The target is mycoredoxin Mrx1, from the Terrabacteria group.

Target sequence: MTNAALTMYTTSWCGYCFRLKTALKAQGIAYDEVDIEQDSAAADFVSSVNGGNRTVPTVKFADGSTMTNPSASEVKAKLTG

Starting antibody Fv, with its heavy (H:) and light (L:) chains each numbered sequentially: VH: QVQLVQSGGGLVKPGGSLRLSCAASGFTFSDHEMSWIRQAPGKGLEWVSDINQDGSITEYADFVKGRLTISRDNVKNSMYLHMNSLRVEDTAVYYCARGSLYFEVWGQGTLVTVSA VL: EIVMTQSPGTLSLSPGETATLSCRASQMLIDGLVAWYQQRRGQAPRLLIYGASKRHTDTPDRFRGSGSGTDFILTISRLEPEDFAVYYCQYSLDIPLTFGQGTKLEIK

Here is the predicted structure of the unmutated complex.
């Protein structure tokens, strides 16, 4: 099913993105991934929630809220609470 | 031309302090994660620390926690390594590098010597 | 903590020969995020290979990365004098980031 609880916005060279992806996979947390270097609408969205900056990782939850550069614990807390 | 130019090394006694500087040019500095990697004389490469694009998140190797602090100034296009409580085993060439996953651009290296 | 172990420690060859450098990770990797760096005497390292097999900008095509899982190889064909240097593998899965201890490729 493609309706994961969250979407992670990334780039291919982002070390903090990879660390978050690894931590989420270790906790069994599913996410859709969008590479903002290949998706200008996604890049615009990330910029809109980060004061004009294309800061990654940015995570978007099903309710439309976002977190910028969260820990896996912060993501898990949002999903469970 | 993409370039990282380092400064700030030298000789200090154990317990001393230094600040290493890394000045960037030829690219949009604030778009990039940055790292410090060191190399003791005759030894291999050792990751020290990295910092995200706006400086809000930093990571450190366990052997330097509490003693070394990474920071950046995106107005001056510069990254720093603030070194305190230095030990003889901190003697190394310190490299700044662009990236935190892969290190695509390297500075020329700055020697730090900690000796009584 | 992932340990990257390189072999051999030193490899003595002549120009024109082919070098094979090995890098082994201490555990099975989720993603093969291996890079190779060259460090010539007195110089900073430079990135040669990323993603296990992709050549970085200006890396000559005689440098080839391969491997997966826990075992990775750097192959250098038709060795040139400037290729005699120390080579490091690096893995970026988890903190702390780790490098192999290096393989010195020296002229015979």
């Amino acid at each position: 099913m493609t309706n994961a609880a969250l979407t992670m916005y990334t780039t291919s060279w982002c070390g903090y993105c990879f660390r978050l992806k690894t931590a989420l996979k270790a906790q069994g947390i599913a996410y859709d991934e969008v590479d903002i270097e290949q998706d200008s609408a996604a890049a615009d969205f990330v910029s809109s929630v980060n004061g004009g900056n294309r800061t990654v990782p940015t995570v978007k939850f099903a309710d439309g809220s976002t977190m910028t550069n969260p820990s896996a614990s912060e993501v898990k807390a949002k999903l469970t609470g | 031309q993409v370039q990282l130019v380092q400064s700030g090394g030298g000789l200090v006694k154990p317990g001393g302090s230094l600040r290493l500087s890394c000045a960037a040019s030829g690219f949009t500095f604030s778009d990039h994660e940055m790292s410090w990697i060191r190399q003791a004389p005759g030894k291999g490469l050792e990751w020290v620390s990295d910092i995200n694009q706006d400086g809000s998140i930093t990571e450190y190797a366990d052997f330097v926690k509490g003693r070394l602090t990474i920071s950046r100034d995106n107005v001056k296009n510069s990254m720093y390594l603030h070194m305190n409580s230095l030990r003889v085993e901190d003697t190394a060439v310190y490299y700044c590098a662009r990236g935190s996953l892969y290190f695509e651009v390297w500075g020329q290296g700055t020697l730090v010597t900690v000796s009584a | 903590e992932i340990v990257m172990t390189q072999s051999p420690g030193t490899l003595s060859l002549s120009p024109g020969e082919t070098a094979t450098l090995s890098c082994r990770a201490s555990q099975m990797l989720i993603d093969g995020l291996v890079a190779w760096y060259q460090q010539r005497r007195g110089q900073a390292p430079r990135l040669l290979i990323y993603g296990a097999s992709k050549r970085h900008t200006d890396t000559p095509d005689r440098f080839r990365g391969s491997g997966s899982g826990t075992d990775f190889i750097l192959t250098i064909s038709r060795l040139e004098p400037e290729d005699f240097a120390v080579y490091y593998c690096q893995y970026s899965l988890d903190i702390p980031l780790t490098f192999g201890q290096g393989t010195k490729l020296e002229i015979k």

All structures and binding changes described here are computational predictions, not experimental observations.

## L:Ile95Glu

Would the L:Ile95Glu mutant bind better or worse than the starting design, our first reference?

Neither: predicted binding is about the same. In CDR-L3, isoleucine rests against the target's Arg19, and glutamate replaces that contact with a salt bridge. The charge pair may only repay the lost packing and the cost of pulling glutamate away from water. The reference stands.

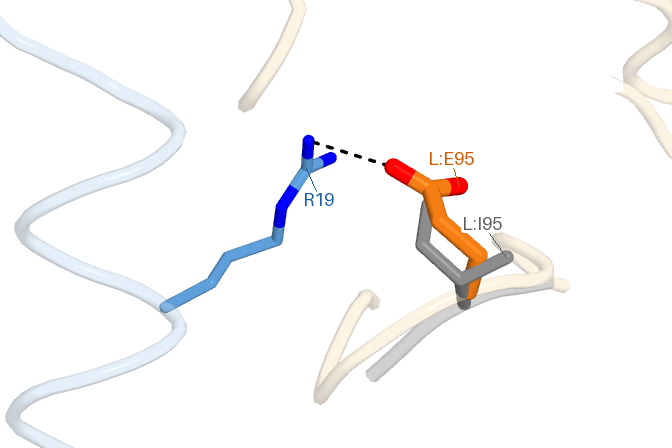
L:Ile95Glu beside the target's Arg19, with the old side chain in gray (overlaid on the new pose), the new one in orange and the target in blue. In every panel, a dashed line is a polar contact in that particular model; a bond that most other predictions lack is treated as absent in the text.

## H:Glu33Met

Is H:Glu33Met worth making?

Probably not, as binding is predicted to fall. This CDR-H1 glutamate lies against the target's Cys14 and Tyr16 and hydrogen-bonds to the backbone of Gly15 and Tyr16. Methionine cannot match a carboxylate as an acceptor for backbone NH groups, which likely explains the loss, though the mutant cannot be placed reliably on the target. H:Glu33 stays.

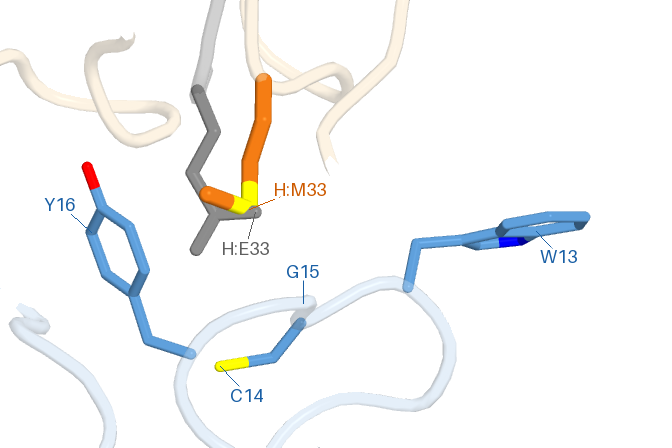
H:Glu33Met with the target's Trp13, Cys14, Gly15 and Tyr16.

## H:Asp50Glu

Does H:Asp50Glu improve binding, or is it a liability?

It is a predicted liability. The CDR-H2 aspartate hydrogen-bonds with the target's Tyr16 and forms a salt bridge with Arg19. Glutamate keeps some hydrogen bonding to Tyr16 but loses the backbone bond and the salt bridge. The pose shifts, and H:Ile57 loses its backbone bond to Tyr16, H:Glu59 its contact with Tyr16, and H:Leu101 its contact with Trp13. The charge is unchanged, so the extra length seems to be the problem. Aspartate is kept.

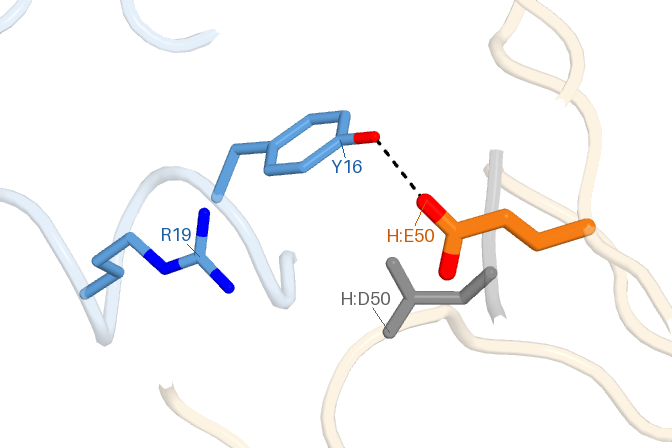
H:Asp50Glu with the target's Tyr16 and Arg19.

## H:Leu101Trp

How is binding affected by H:Leu101Trp?

Negatively, the model predicts. This CDR-H3 leucine nestles against the target's Trp13, Gly15 and Phe18. Tryptophan may be too bulky for that hydrophobic patch, but its pose is too uncertain to confirm this. The mutation is dropped.

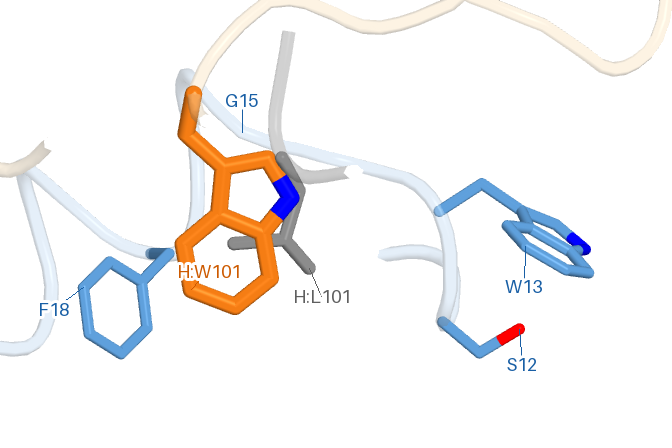
H:Leu101Trp with the target's Ser12, Trp13, Gly15 and Phe18.

## H:Ile57Arg

What does H:Ile57Arg do to binding?

It greatly strengthens predicted binding. In CDR-H2, isoleucine touches the target's Tyr16 and Asn69, and its backbone hydrogen-bonds to Tyr16. Arginine still lies along Tyr16, but also reaches Ser71, hydrogen-bonds to the Asn69 backbone and forms a salt bridge with Glu74. H:Glu59 now supplies a backbone bond to Tyr16 in place of the one from position 57.

A long side chain with a positive tip plausibly suits this spot because it can cover the ring and still reach polar groups beyond it. This mutant becomes the reference.

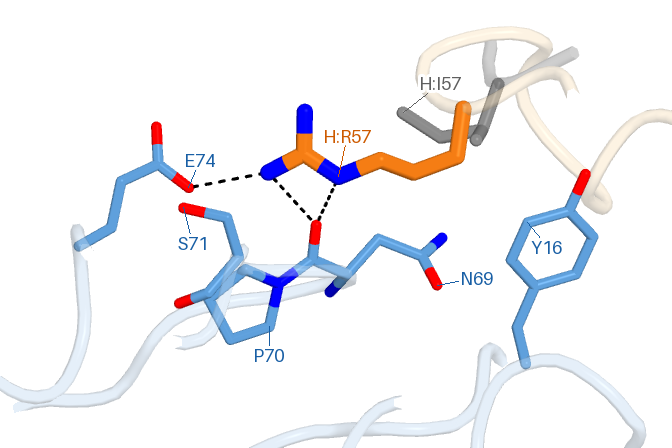
H:Ile57Arg with the target's Tyr16, Asn69, Pro70, Ser71 and Glu74.

## L:Leu29Ile

Is it true that L:Leu29Ile would leave binding unaffected?

Yes, essentially, according to the prediction. Neither side chain at this CDR-L1 position makes lasting contact with the target, so the swap has little to act on. The reference is unchanged.

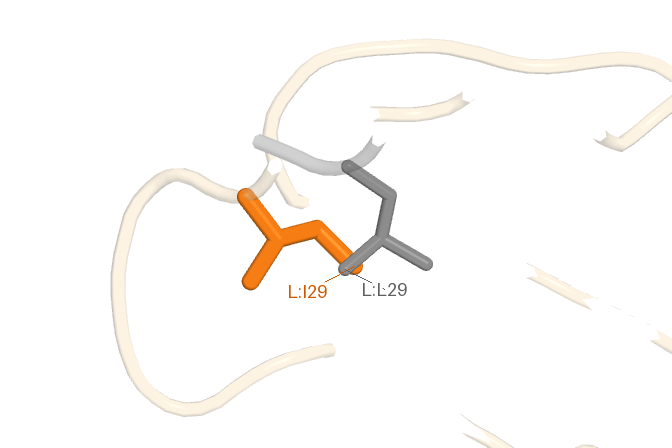
L:Leu29Ile, with no target residue near enough to be drawn.

## H:Ser56Tyr

Would H:Ser56Tyr bind better or worse than the reference?

Neither, with computed binding much the same. The CDR-H2 serine only grazes the target's Asn69, and tyrosine only grazes Glu74. The ring apparently finds no surface to settle against, and serine stays.

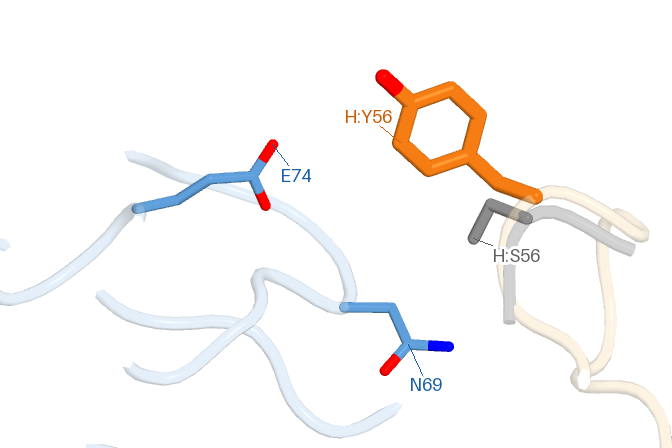
H:Ser56Tyr with the target's Asn69 and Glu74.

## H:Asn52Trp

Is H:Asn52Trp worth a try?

Probably not: weaker binding is expected. Asparagine, in CDR-H2, sits against the target's Tyr16 and Asn69. Tryptophan keeps those contacts, spreads onto Thr55, Val56 and Thr68, and hydrogen-bonds to the Val56 backbone. However, H:Asp50 and H:Glu59 both lose their backbone bonds to Tyr16. The large ring seems to gain its contacts by disturbing more valuable ones, and it is not carried forward.

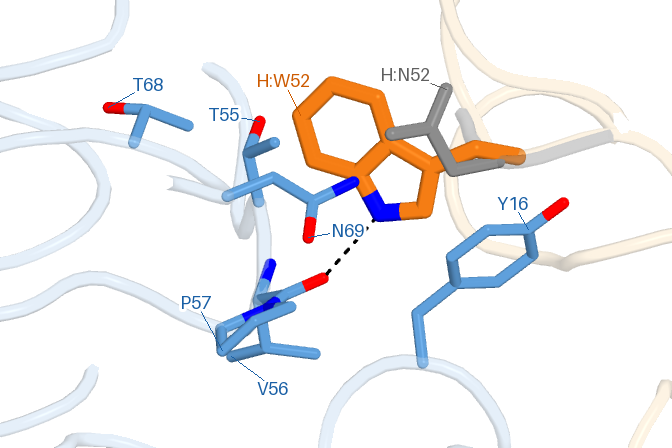
H:Asn52Trp with the target's Tyr16, Thr55, Val56, Pro57, Thr68 and Asn69.

## H:Asn52Ser

Is H:Asn52Ser an improvement or a liability?

It improves predicted binding. Serine stays against the target's Tyr16 and hydrogen-bonds to Asn69, which asparagine merely touched. Next door, H:Gln53 gains a hydrogen bond to the backbone of the target's Arg54. Together with the tryptophan result, this suggests that a small polar residue lets the loop seat more closely. The mutant, which also carries H:Ile57Arg, is the new reference.

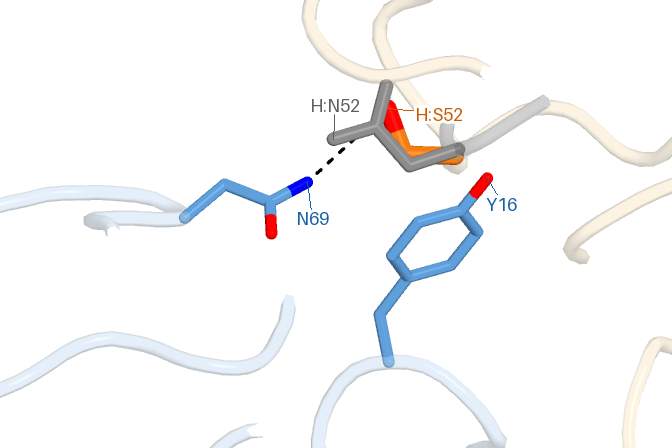
H:Asn52Ser with the target's Tyr16 and Asn69.

## H:Asp50Trp

How does binding respond to H:Asp50Trp?

Very negatively, by prediction. In the reference, aspartate both contacts and hydrogen-bonds with the target's Tyr16 while pairing with Arg19. Tryptophan removes the charge and adds much bulk, and no trustworthy pose emerges. Since glutamate also fared worse, the site appears to need a side chain that is short as well as acidic. H:Asp50 remains.

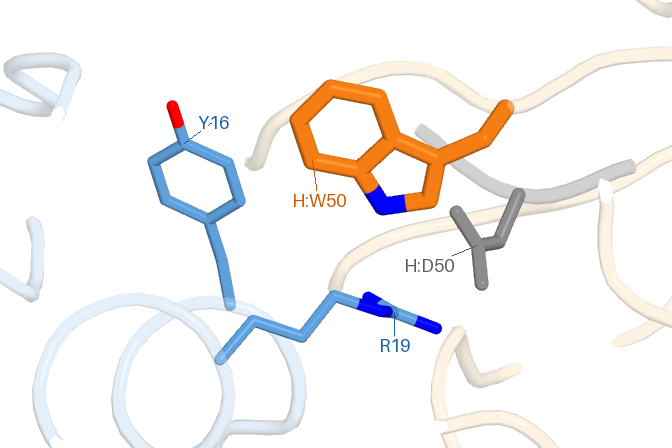
H:Asp50Trp with the target's Tyr16 and Arg19.

## L:Tyr50Gly

What does L:Tyr50Gly do to binding?

Nothing notable: modelled binding holds steady. This framework tyrosine leans on the target's Trp13, and glycine gives up that contact. It may be dispensable because H:Leu101, H:Tyr102 and H:Glu104 also surround Trp13. With nothing gained, tyrosine stays.

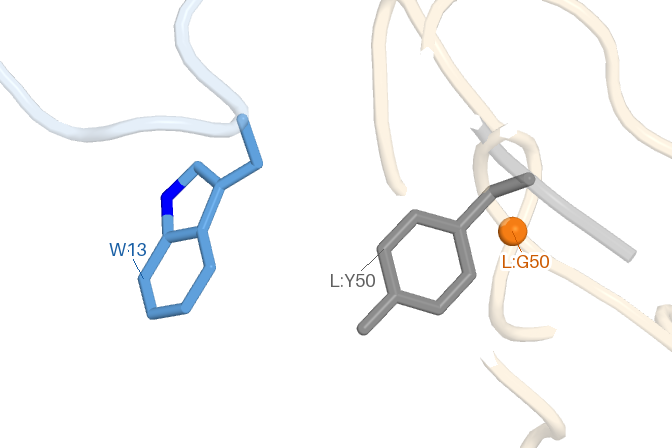
L:Tyr50Gly with the target's Trp13.

## H:Asp31Ser

Would H:Asp31Ser leave binding unaffected?

Yes, essentially no change is predicted. The CDR-H1 aspartate just brushes the target's Arg54, and serine has no persistent contact. The opposite charges were not forming a salt bridge, so there was probably little to lose. The reference stands.

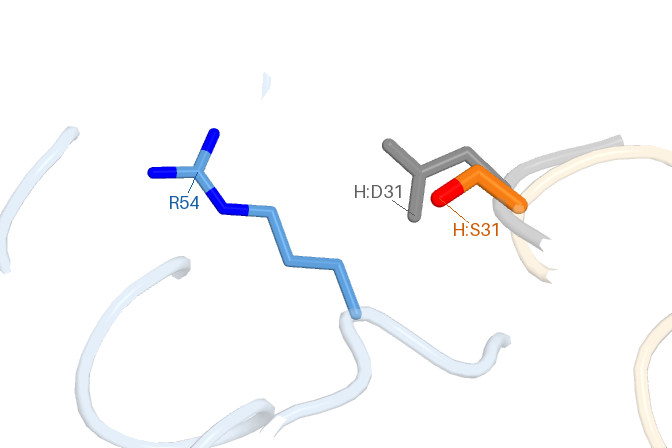
H:Asp31Ser with the target's Arg54.

## L:Leu33Tyr

Does L:Leu33Tyr bind better or worse than the reference?

About the same, the model says. Both side chains at this CDR-L1 position rest against the target's Phe18. Either seems to offer enough hydrophobic surface, and tyrosine picks up no new partner. Leucine is retained.

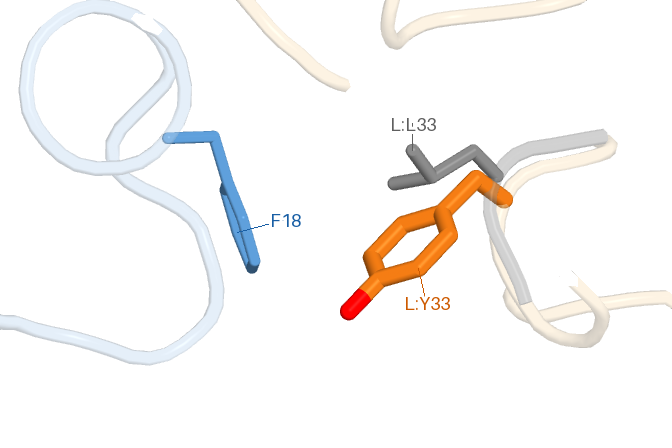
L:Leu33Tyr with the target's Phe18.

## H:Ser30Asn

Is H:Ser30Asn worth making?

Not for binding, as no real change is expected. In CDR-H1, serine makes only glancing contact with the target's Asn53, whereas asparagine hydrogen-bonds to it. A bond at the edge of an interface may be worth little more than the bonds to water it replaces. Serine stays.

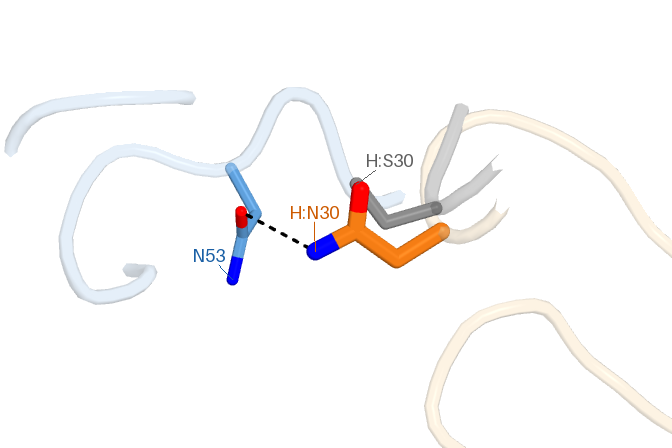
H:Ser30Asn with the target's Asn53.

## H:Leu101Phe

Does H:Leu101Phe help binding, or hurt it?

Neither: it is neutral in the prediction. Leucine now contacts the target's Trp13 and Gly15, and phenylalanine extends this to Phe18. The patch therefore seems to accept an aromatic ring, and tryptophan's trouble may lie in its greater size. The added contact brings no clear gain, so leucine remains.

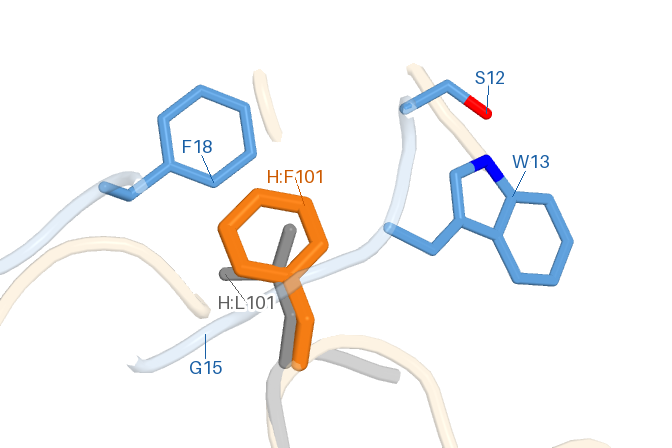
H:Leu101Phe with the target's Ser12, Trp13, Gly15 and Phe18.

## H:Arg57Lys

How is binding affected by H:Arg57Lys?

Hardly at all, as computed. In the current reference, arginine lies against the target's Tyr16, Asn69 and Ser71, and the earlier Glu74 salt bridge is no longer seen. Lysine keeps the Tyr16 contact and hydrogen-bonds to the Asn69 backbone. The advantage over isoleucine thus seems to come from a long, positively charged side chain, without depending on that particular salt bridge. Arginine is kept.

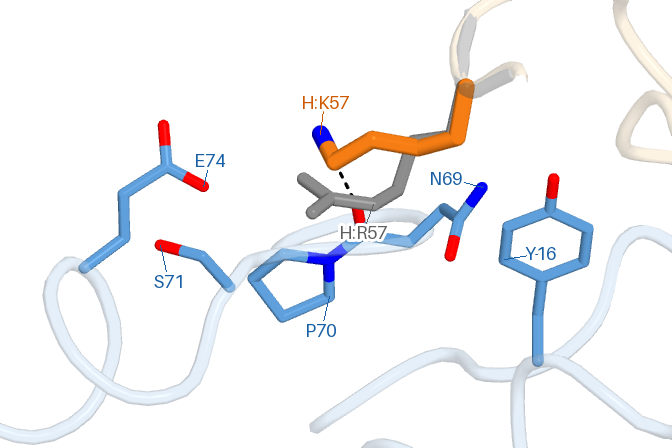
H:Arg57Lys with the target's Tyr16, Asn69, Pro70, Ser71 and Glu74.

## The resulting design

Which design comes out best overall?

It is H:Asn52Ser + H:Ile57Arg, predicted to bind far better than the starting antibody, with a confidently modelled interface.

Final sequence: VH: QVQLVQSGGGLVKPGGSLRLSCAASGFTFSDHEMSWIRQAPGKGLEWVSDISQDGSRTEYADFVKGRLTISRDNVKNSMYLHMNSLRVEDTAVYYCARGSLYFEVWGQGTLVTVSA VL: EIVMTQSPGTLSLSPGETATLSCRASQMLIDGLVAWYQQRRGQAPRLLIYGASKRHTDTPDRFRGSGSGTDFILTISRLEPEDFAVYYCQYSLDIPLTFGQGTKLEIK

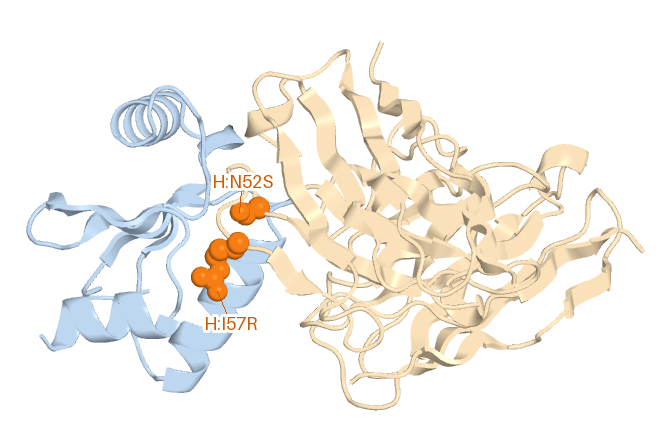
The final complex, with the target in pale blue, the binder in pale orange and the side chains that differ from the start as orange spheres.

## What the target wants

What do the predictions favor in a binder for Mrx1?

They favor a close polar fit around the target's Tyr16. H:Glu33 should remain able to hydrogen-bond to the Gly15 and Tyr16 backbone, and H:Asp50 should stay short and acidic to engage Tyr16 and Arg19. Toward the target's Asn69, they favor a small polar serine at H:52 and a long basic residue, arginine or lysine, at H:57. The target's Trp13, Gly15 and Phe18 suit a medium-sized hydrophobic residue at H:101, either leucine or phenylalanine.

The tested changes at H:30, H:31, H:56, L:29, L:33, L:50 and L:95 make little predicted difference, even when they add a hydrogen bond or salt bridge. The things to avoid are methionine at H:33, even slight lengthening at H:50, and tryptophan at H:50, H:52 or H:101. Extra contacts are unlikely to pay if they cost the hydrogen bonds around the target's Tyr16.